# Fitting an antibody to a bacterial sensory transduction regulator

The surface this antibody covers is mostly helical, with nonpolar side chains lying among acidic and basic ones, and it extends onto a polar loop near the start of the target's sequence. The target is a bacterial sensory transduction regulator family protein from Actinomycetes, possibly a single domain of it.

Target sequence: MRVEAFVCRKPDENHEGVYRFLLNRNRRLYGVAYTLDNVGDIYLVGRMSLASVDAEEIDRVLGQVLEAVDSDFNTLLELGFRSSIQKSGNGGCRAVNR

Starting antibody Fv, heavy and light chains: VH: QVQLQQSGPELVRPGVSVKISCKGSGHTFTSNGIHWVRQSHVKSLEWIGVIYPNVDYKNYNQRFKGKATMTVDKSSSTAYLELARLTSEDSAIYYCSRMGRYYDGDSDYWGQGTTLTVSS VL: DIMLTQSPLSLPVSLGDQASISCRSSQGLVNSNGINVLEWYLQKPGQSPKLLIYKASNRASGVPDRFSGSGSGTDFILKISRVEAEDLGVYYCFQVLRYPYTFGGGTKLEIK

Computed backbone of the complex, before any changes:
């Protein structure tokens, strides 16, 4: 079983700085990790064994995804979206269709 | 309304270490990167690195790895720059800065600078 | 590292003159959205640097409209349409495209 959550689109600038941050954050995440898709958009991905998956494990994975995004969002904006940052805190770090 | 207050000037001999402080006031320290920049007569302005206290993240200019160590004390809203094994080439003015975010009239903020003189 | 080369190093002017300062980058400063992520700072005598221009051409809050930034890719220009005494100091370009962030060598604007 695989859980995927969109975090933000491909960074506008400072790609190495962003990816270094994400890799550093992955060291402190349990059962989930930041990943890039084939176009460079940033996701959090969690994987669970089908033999052991239950409601408690699903809740744990979703809780970590929400906590990671809440903790890291503003840092991601400053690192890779400074040119696009707005008061609404978006810059492309949510499901933005533009 | 954001102010960055740096520690006073330092005069030291070669080979020692020094720790410069940068105290923020009236703002959250948690989501902002604190940048360190030095200014010398020879190299002008050089970016040393950035520290993000909230997420325990640092990025150093490779030229300063092993020379500079950035830390933060969140309870006192104070960032620190430690410089090791000082030589005369480290004599400079050292600045801390919260660089600008361009929305909502936000501005950049700089400390007043800390002059470091390394002499024999 | 991205190198920024400023010219001239020193620019003597009379008050009221137009001034033009160049910044050339060793690499293009355009981001993934076509935006040039170059900044200009002014450091007045005895003061810390202060942001003037961001994204190559946008004036920071409180910066007079006699300051204008232009250019793209590798070549950028800061112009001052009518120099005033408060404009004297050293001007630096600064790139925020990628780490390590780097400054230009500076251009000192001074009275003839």
């Amino acid at each position: 079983m695989r859980v995927e959550a969109f975090v933000c689109r491909k960074p506008d600038e400072n790609h190495e700085g962003v990816y270094r941050f994400l890799l550093n954050r992955n060291r402190r995440l349990y059962g989930v990790a930041y990943t890039l898709d084939n176009v460079g958009d940033i996701y959090l991905v969690g994987r669970m064994s089908l033999a052991s998956v239950d409601a408690e494990e699903i809740d744990r994975v979703l809780g970590q995804v929400l906590e990671a995004v809440d903790s890291d969002f503003n840092t991601l904006l400053e690192l890779g979206f400074r040119s696009s940052i707005q008061k609404s805190g978006n810059g492309g770090c949510r499901a933005v269709n533009r | 309304q954001v102010q960055l207050q740096q520690s006073g000037p330092e005069l030291v001999r070669p080979g020692v270490s020094v720790k410069i402080s940068c105290k923020g006031s009236g703002h959250t320290f948690t989501s902002n990167g604190i940048h360190w920049v030095r200014q010398s007569h020879v190299k002008s302005l050089e970016w040393i690195g950035v520290i993000y206290p909230n997420v325990d993240y640092k990025n150093y200019n490779q030229r300063f790895k092993g020379k500079a160590t950035m830390t933060v004390d969140k309870s006192s809203s104070t960032a620190y720059l430690e410089l090791a094994r000082l030589t005369s080439e480290d004599s400079a003015i050292y600045y801390c800065s919260r660089m600008g975010r361009y929305y909502d009239g936000d501005s950049d903020y700089w400390g007043q600078g800390t002059t470091l003189t390394v002499s024999s | 590292d991205i190198m920024l080369t400023q010219s001239p190093l020193s620019l003597p002017v009379s008050l009221g003159d137009q001034a033009s300062i160049s910044c050339r980058s060793s690499q293009g400063l355009v981001n993934s959205n076509g935006i040039n992520v170059l900044e200009w700072y002014l450091q007045k005598p005895g003061q810390s640097p202060k942001l003037l221009i961001y994204k190559a051409s946008n004036r920071a809050s409180g910066v007079p409209d006699r300051f204008s930034g232009s250019g793209s890719g590798t070549d950028f220009i800061l112009k001052i349409s009518r120099v005033e005494a408060e404009d004297l100091g050293v001007y630096y370009c600064f790139q925020v495209l990628r780490y390590p962030y780097t400054f230009g060598g500076g251009t000192k604007l001074e009275i003839k």

Numbering runs sequentially along each chain and follows no antibody scheme. All structures and outcomes here are computed predictions, untested by experiment.

At the start, heavy Y52, V55 and Y57 cover a patch that includes target F21, T75 and L79. The light chain hydrogen-bonds to target D12, E13 and N14 in the loop. Salt bridges join heavy D56 to target R28, heavy R101 to target E78, and light E39 to target R82. Each mutant is made from the baseline, meaning the best design so far, and compared with it.

## 1. Light S32->V and light Y101->G

Is this pair an upgrade? No, it is a predicted downgrade. In CDR-L1, valine keeps serine's packing and backbone hydrogen bond with target D12. In CDR-L3, glycine loses tyrosine's hydrogen bond to target N14 and adds flexibility. That makes glycine the likelier cause, though neither edit is tested alone.

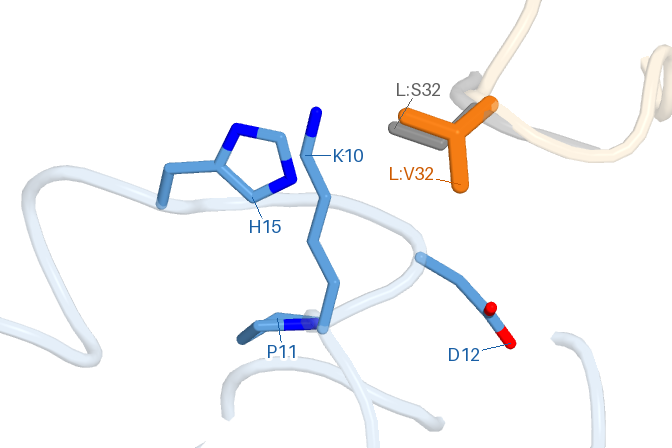
Light S32->V near target P11 and D12, with the old side chain gray, the new one orange and target residues blue. Dashes in these pictures mark polar contacts in a single prediction; a bond that most other predictions lack is treated as absent in the text.

## 2. Heavy Y52->R and light L97->K

Assess whether these edits damage binding. They do; predicted binding suffers severely, and the complex cannot be placed reliably. Heavy Y52 in CDR-H2 normally lies against target T75, E78 and L79, while light L97 in CDR-L3 bonds to target N14 through its backbone. A flexible, charged arginine plausibly replaces the flat ring poorly, but lysine may share the blame.

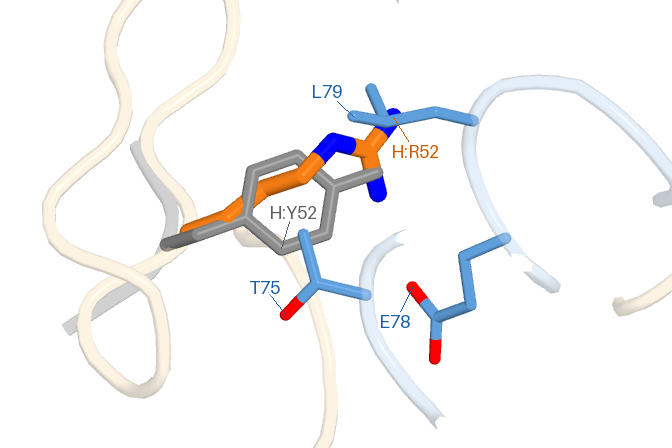
Heavy Y52->R, laid onto the baseline pose, near target T75, E78 and L79.

## 3. Heavy N54->L and heavy Y57->M

Predict the direction in which these CDR-H2 edits shift affinity. Downward; modelled affinity drops sharply. Heavy N54 only grazes target S71, whereas heavy Y57 rests on target R20, F21 and L79 and hydrogen-bonds to the backbone of target G17. Methionine has neither ring nor hydroxyl, a possible explanation that the mutant's uncertain structure cannot confirm.

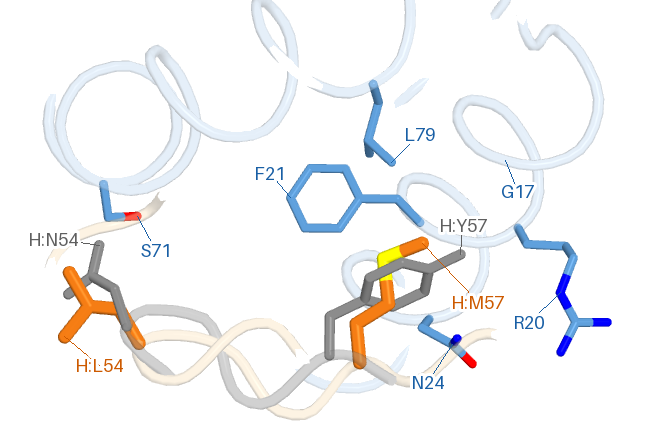
Heavy N54->L and Y57->M with target G17, R20, F21, S71 and L79.

## 4. Heavy G100->K and light N33->F

Determine whether this mutant retains, exceeds or falls short of the baseline's binding. It is predicted to fall far short, with no dependable binding arrangement. Heavy G100 in CDR-H3 sits beside target R82, where lysine could bring crowding and repulsion. Light N33 in CDR-L1 hydrogen-bonds to target D12, which a phenylalanine side chain cannot do. Either edit could be responsible.

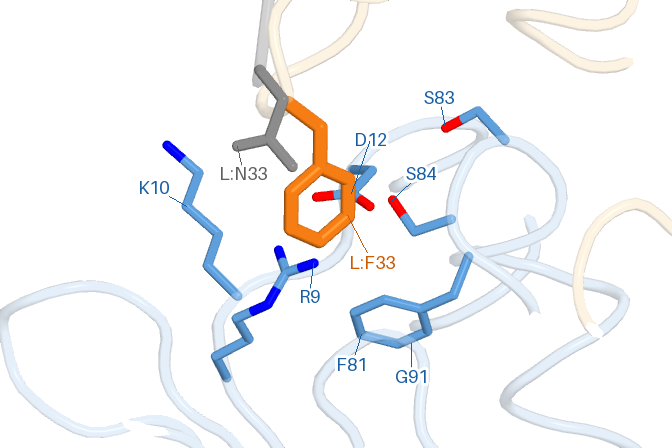
Light N33->F, laid onto the baseline pose, near target R9, D12 and S83.

## 5. Heavy R101->L

Is this edit an upgrade? Yes, a predicted upgrade, and it becomes the baseline. This CDR-H3 position trades a salt bridge with target E78 for packing against the same residue, and heavy Y103 gains contact with target C93. Salt bridges can contribute little once the cost of shedding water is paid, which may be why this one is expendable.

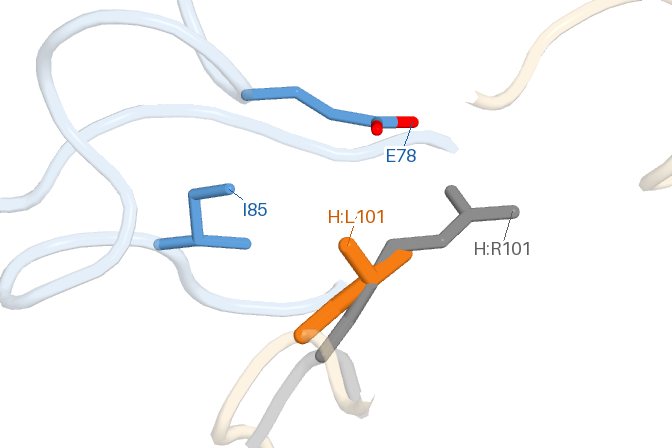
Heavy R101->L beside target E78 and I85.

## 6. Heavy Y57->K and light N33->L

Assess whether this pair damages binding. It does; computed binding suffers badly, leaving no trustworthy structure. Lysine removes the ring that meets target F21 and L79, along with the hydroxyl suited to the backbone of target G17. Leucine resembles asparagine in size but cannot replace its hydrogen bond to target D12. Both positions now figure in repeated large losses, always with a second edit.

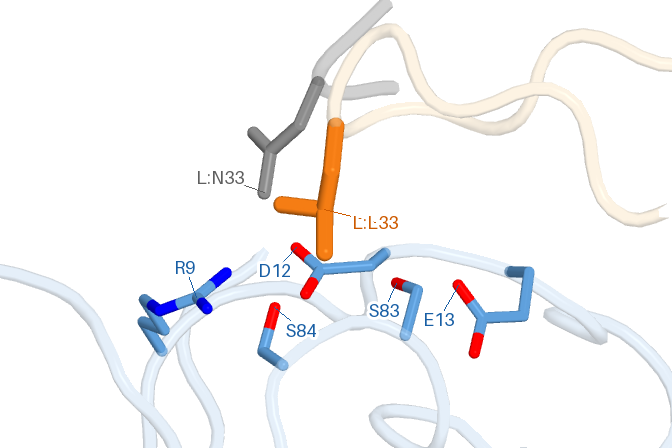
Light N33->L, laid onto the baseline pose, near target D12, E13 and S83.

## 7. Heavy Y52->F and heavy M99->L

Predict which way these edits shift affinity. Upward; affinity is expected to rise, and both edits enter the baseline. Phenylalanine keeps tyrosine's contacts with target T75, E78 and L79, so the hydroxyl appears unnecessary. In CDR-H3, leucine settles against target R82, which methionine scarcely reaches. The gain could come from a less polar ring, closer packing, or both.

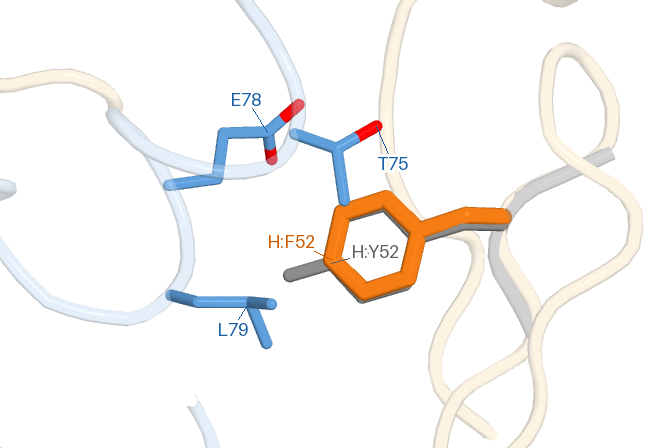
Heavy Y52->F beside target T75, E78 and L79.

## 8. Light E39->Y

Determine whether this mutant retains, exceeds or falls short of the baseline's binding. It falls short in the prediction. The CDR-L1 salt bridge to target R82 gives way to a glancing contact. Heavy L99 loses its packing and heavy Y102 its hydrogen bond with that arginine, although light V96 gains contact with it. The glutamate probably both balances the charge and positions the arginine for other partners.

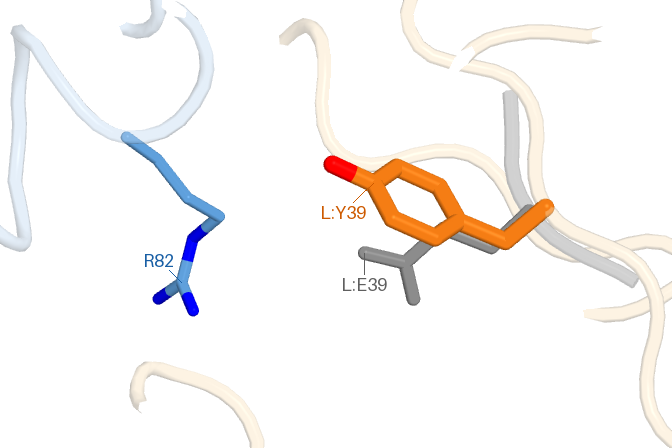
Light E39->Y beside target R82.

## 9. Heavy S31->E and heavy V55->S

Is this pair an upgrade? No, more of a predicted sidegrade, so the baseline stays. Heavy position 31 in CDR-H1 remains at the fringe, near target N74. Heavy S55 keeps valine's contacts with target F21 and T75 and adds hydrogen bonds to target T75 and, through its backbone, target R28. Such bonds may merely replace bonds to water.

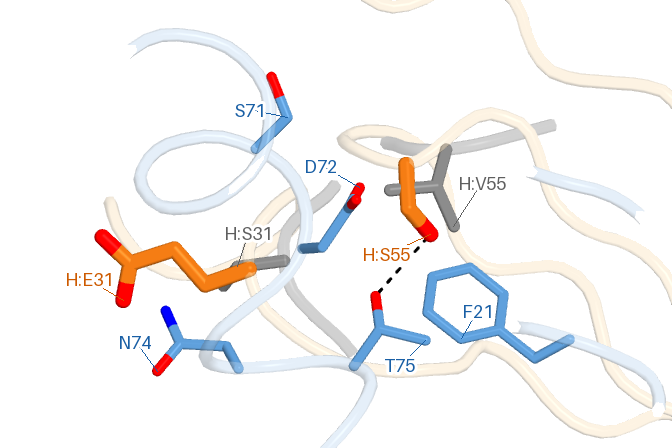
Heavy S31->E and V55->S with target F21, N74 and T75.

## 10. Heavy V55->P and heavy L101->R

Assess whether these edits damage binding. They don't; predicted binding is stable, and the baseline is unchanged. Proline preserves contact with target F21 and T75 and also reaches target R25 and R28. The restored arginine gives up leucine's packing on target E78 and only brushes target I85, without recovering its salt bridge. Proline may offset a cost, or leucine may matter less in this baseline.

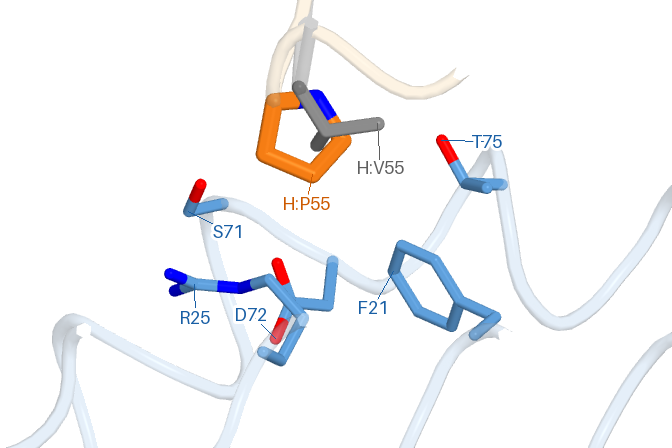
Heavy V55->P near target F21, R25 and T75.

## 11. Heavy F52->L and heavy Y102->F

Predict the direction in which this pair shifts affinity. Downward; computed affinity drops steeply. Leucine still meets target T75 and L79 but misses target E78, which also loses a hydrogen bond from heavy N32. In CDR-H3, heavy F102 gives up tyrosine's hydrogen bond to target R82 and moves from target R82 and S83 to target E78 and I85. Losing the ring or losing the hydroxyl could explain the drop.

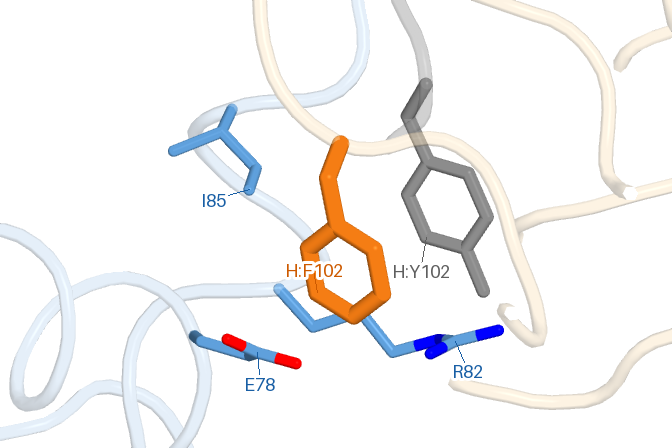
Heavy Y102->F near target E78, R82 and I85, with the old binder laid onto the new pose.

## 12. Light R98->H

Determine whether this mutant retains, exceeds or falls short of the baseline's binding. It is predicted to retain it, and the edit is not carried forward. Both side chains at this CDR-L3 position only skim target N14, so there seems little to lose or gain.

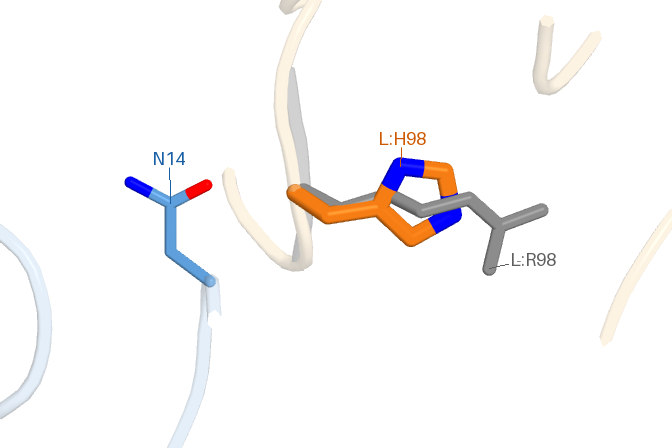
Light R98->H beside target N14.

## 13. Heavy L101->H

Is this edit an upgrade? No, it is modelled as a sidegrade, and leucine stays. Packing against target E78 loosens to faint contact with target E78 and I85, and heavy N32 loses its hydrogen bond to target E78. Since this costs little, snug nonpolar packing at heavy position 101 appears optional here.

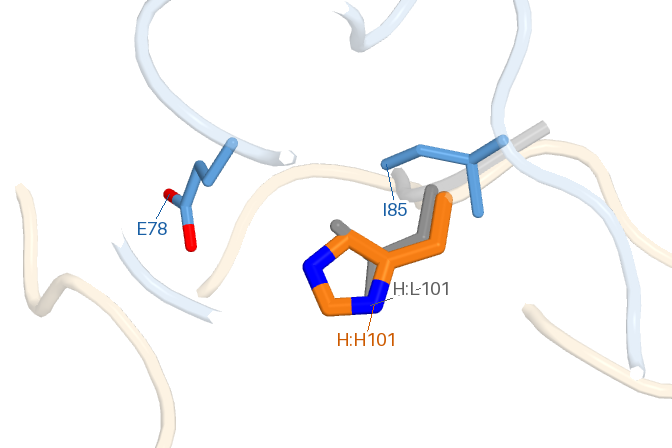
Heavy L101->H near target E78 and I85.

## 14. Heavy F52->L and light N33->R

Assess whether this pair damages binding. It does; predicted binding suffers greatly. Leucine again loses the ring's contact with target E78. Light R33 touches target D12, but despite their opposite charges it loses asparagine's hydrogen bond and lands near the positive target R9. The parallel with mutant 11 casts suspicion on leucine, and repulsion may add to the harm.

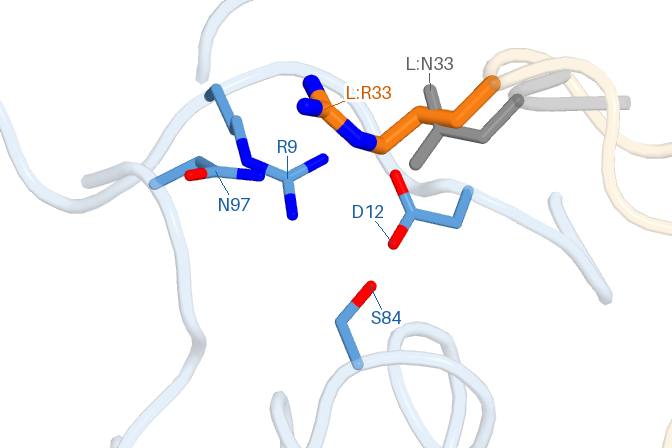
Light N33->R near target R9, D12 and S84.

## 15. Heavy Y103->F and light A60->F

Predict which way these edits shift affinity. Upward; modelled affinity rises, and both join the baseline. In CDR-H3, the ring at heavy position 103 moves from target K87 to the nonpolar target I85, a natural partner for phenylalanine. Light position 60 in CDR-L2 has no lasting target contact before or after. Elsewhere, heavy H35 replaces heavy N32 in bonding to target E78, and heavy N54 bonds to the backbone of target S71. With contacts shifting so widely, neither edit can take the credit alone.

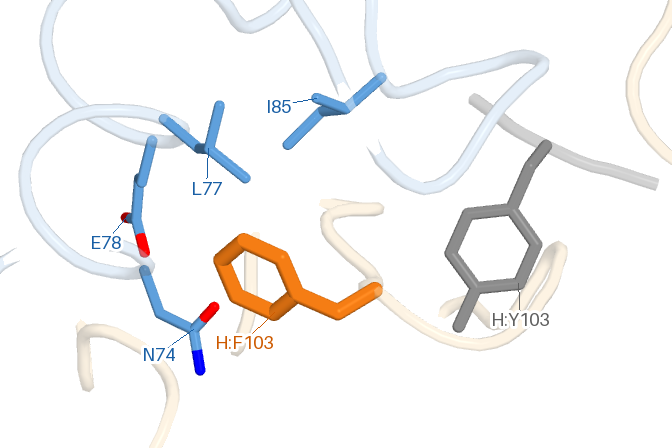
Heavy Y103->F near target L77, E78 and I85, with the old binder laid onto the new pose.

## 16. Heavy F52->W and heavy F103->Y

Determine whether this mutant retains, exceeds or falls short of the baseline's binding. It is predicted to fall short. Tryptophan covers the same target T75, E78 and L79, while tyrosine leaves target I85 for target K87. Heavy N32 takes back heavy H35's bond to target E78, and light E39 loses a hydrogen bond to target Q86. The bulkier ring may unsettle its neighbours, or the restored hydroxyl may carry a cost.

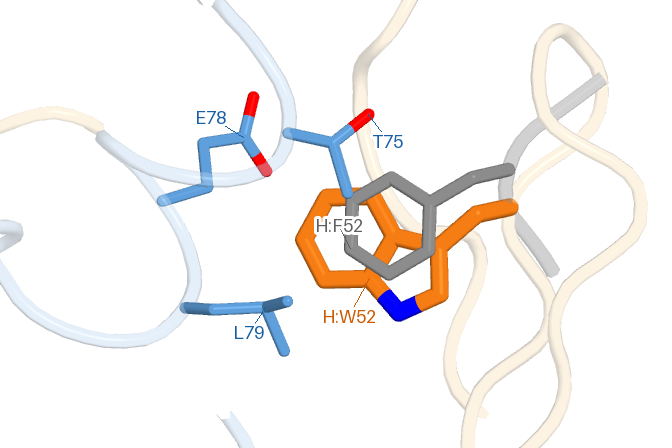
Heavy F52->W beside target T75, E78 and L79.

## 17. Heavy Y102->F and heavy F103->Y

Is this pair an upgrade? No, a predicted sidegrade, and the baseline stands. Heavy Y102 has already left target R82 in this baseline, and either ring there only grazes target I85. Heavy position 103 loses its packing on target I85 without evident penalty, which the contacts do not explain. This tolerance hints that tryptophan causes the loss in mutant 16, and leaves the source of the gain in mutant 15 open.

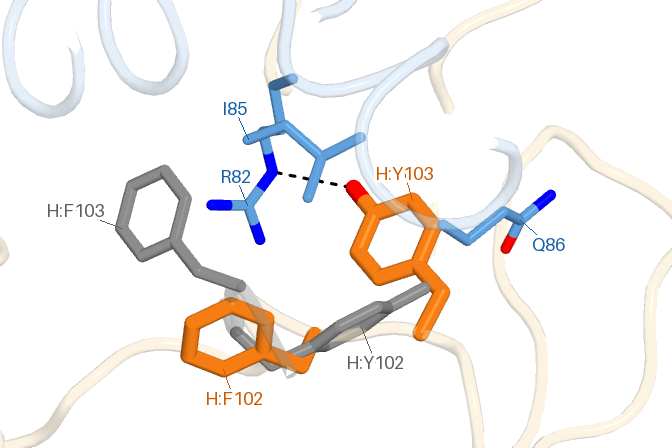
Heavy Y102->F and F103->Y near target R82, I85 and Q86, with the old binder laid onto the new pose.

## What this target wants from a binder

The best design is mutant 15, which carries heavy Y52->F, M99->L, R101->L and Y103->F, plus light A60->F. It is predicted to bind far better than the start, and its interface is modelled with confidence.

Final sequence: VH: QVQLQQSGPELVRPGVSVKISCKGSGHTFTSNGIHWVRQSHVKSLEWIGVIFPNVDYKNYNQRFKGKATMTVDKSSSTAYLELARLTSEDSAIYYCSRLGLYFDGDSDYWGQGTTLTVSS VL: DIMLTQSPLSLPVSLGDQASISCRSSQGLVNSNGINVLEWYLQKPGQSPKLLIYKASNRFSGVPDRFSGSGSGTDFILKISRVEAEDLGVYYCFQVLRYPYTFGGGTKLEIK

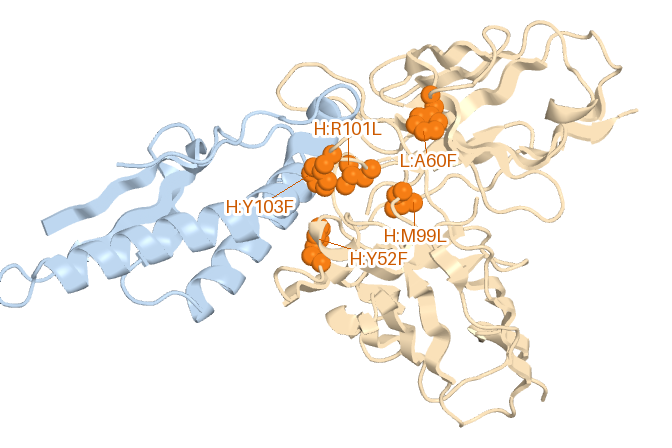
The final complex, with the target pale blue, the binder pale orange and side chains that differ from the start as orange spheres.

On the helices, the predictions favor an aromatic ring at heavy position 52, spanning target T75, E78 and L79. Phenylalanine appears in the best designs, while leucine, arginine and tryptophan appear only in losing pairs. They also favor keeping tyrosine at heavy position 57, against target F21. The nonpolar heavy L99, L101 and F103 accompany gains around target E78, R82 and I85, although only heavy R101->L is isolated as a gain, and histidine later does about as well there.

On the light chain, the predictions favor polar partners: light E39 to pair with target R82, and light N33 and Y101 to hydrogen-bond with target D12 and N14, though the light Y101 bond is absent from the final model. Backbone bonds from light S32, L97 and Y99 also hold the target's loop.

Heavy positions 31 and 55 and light position 98 appear tolerant. The changes to avoid, judged mostly from paired edits, are removing the rings at heavy positions 52 and 57, replacing light E39 or N33 with side chains that lose their polar bonds, and placing positive charge beside target R9 or R82.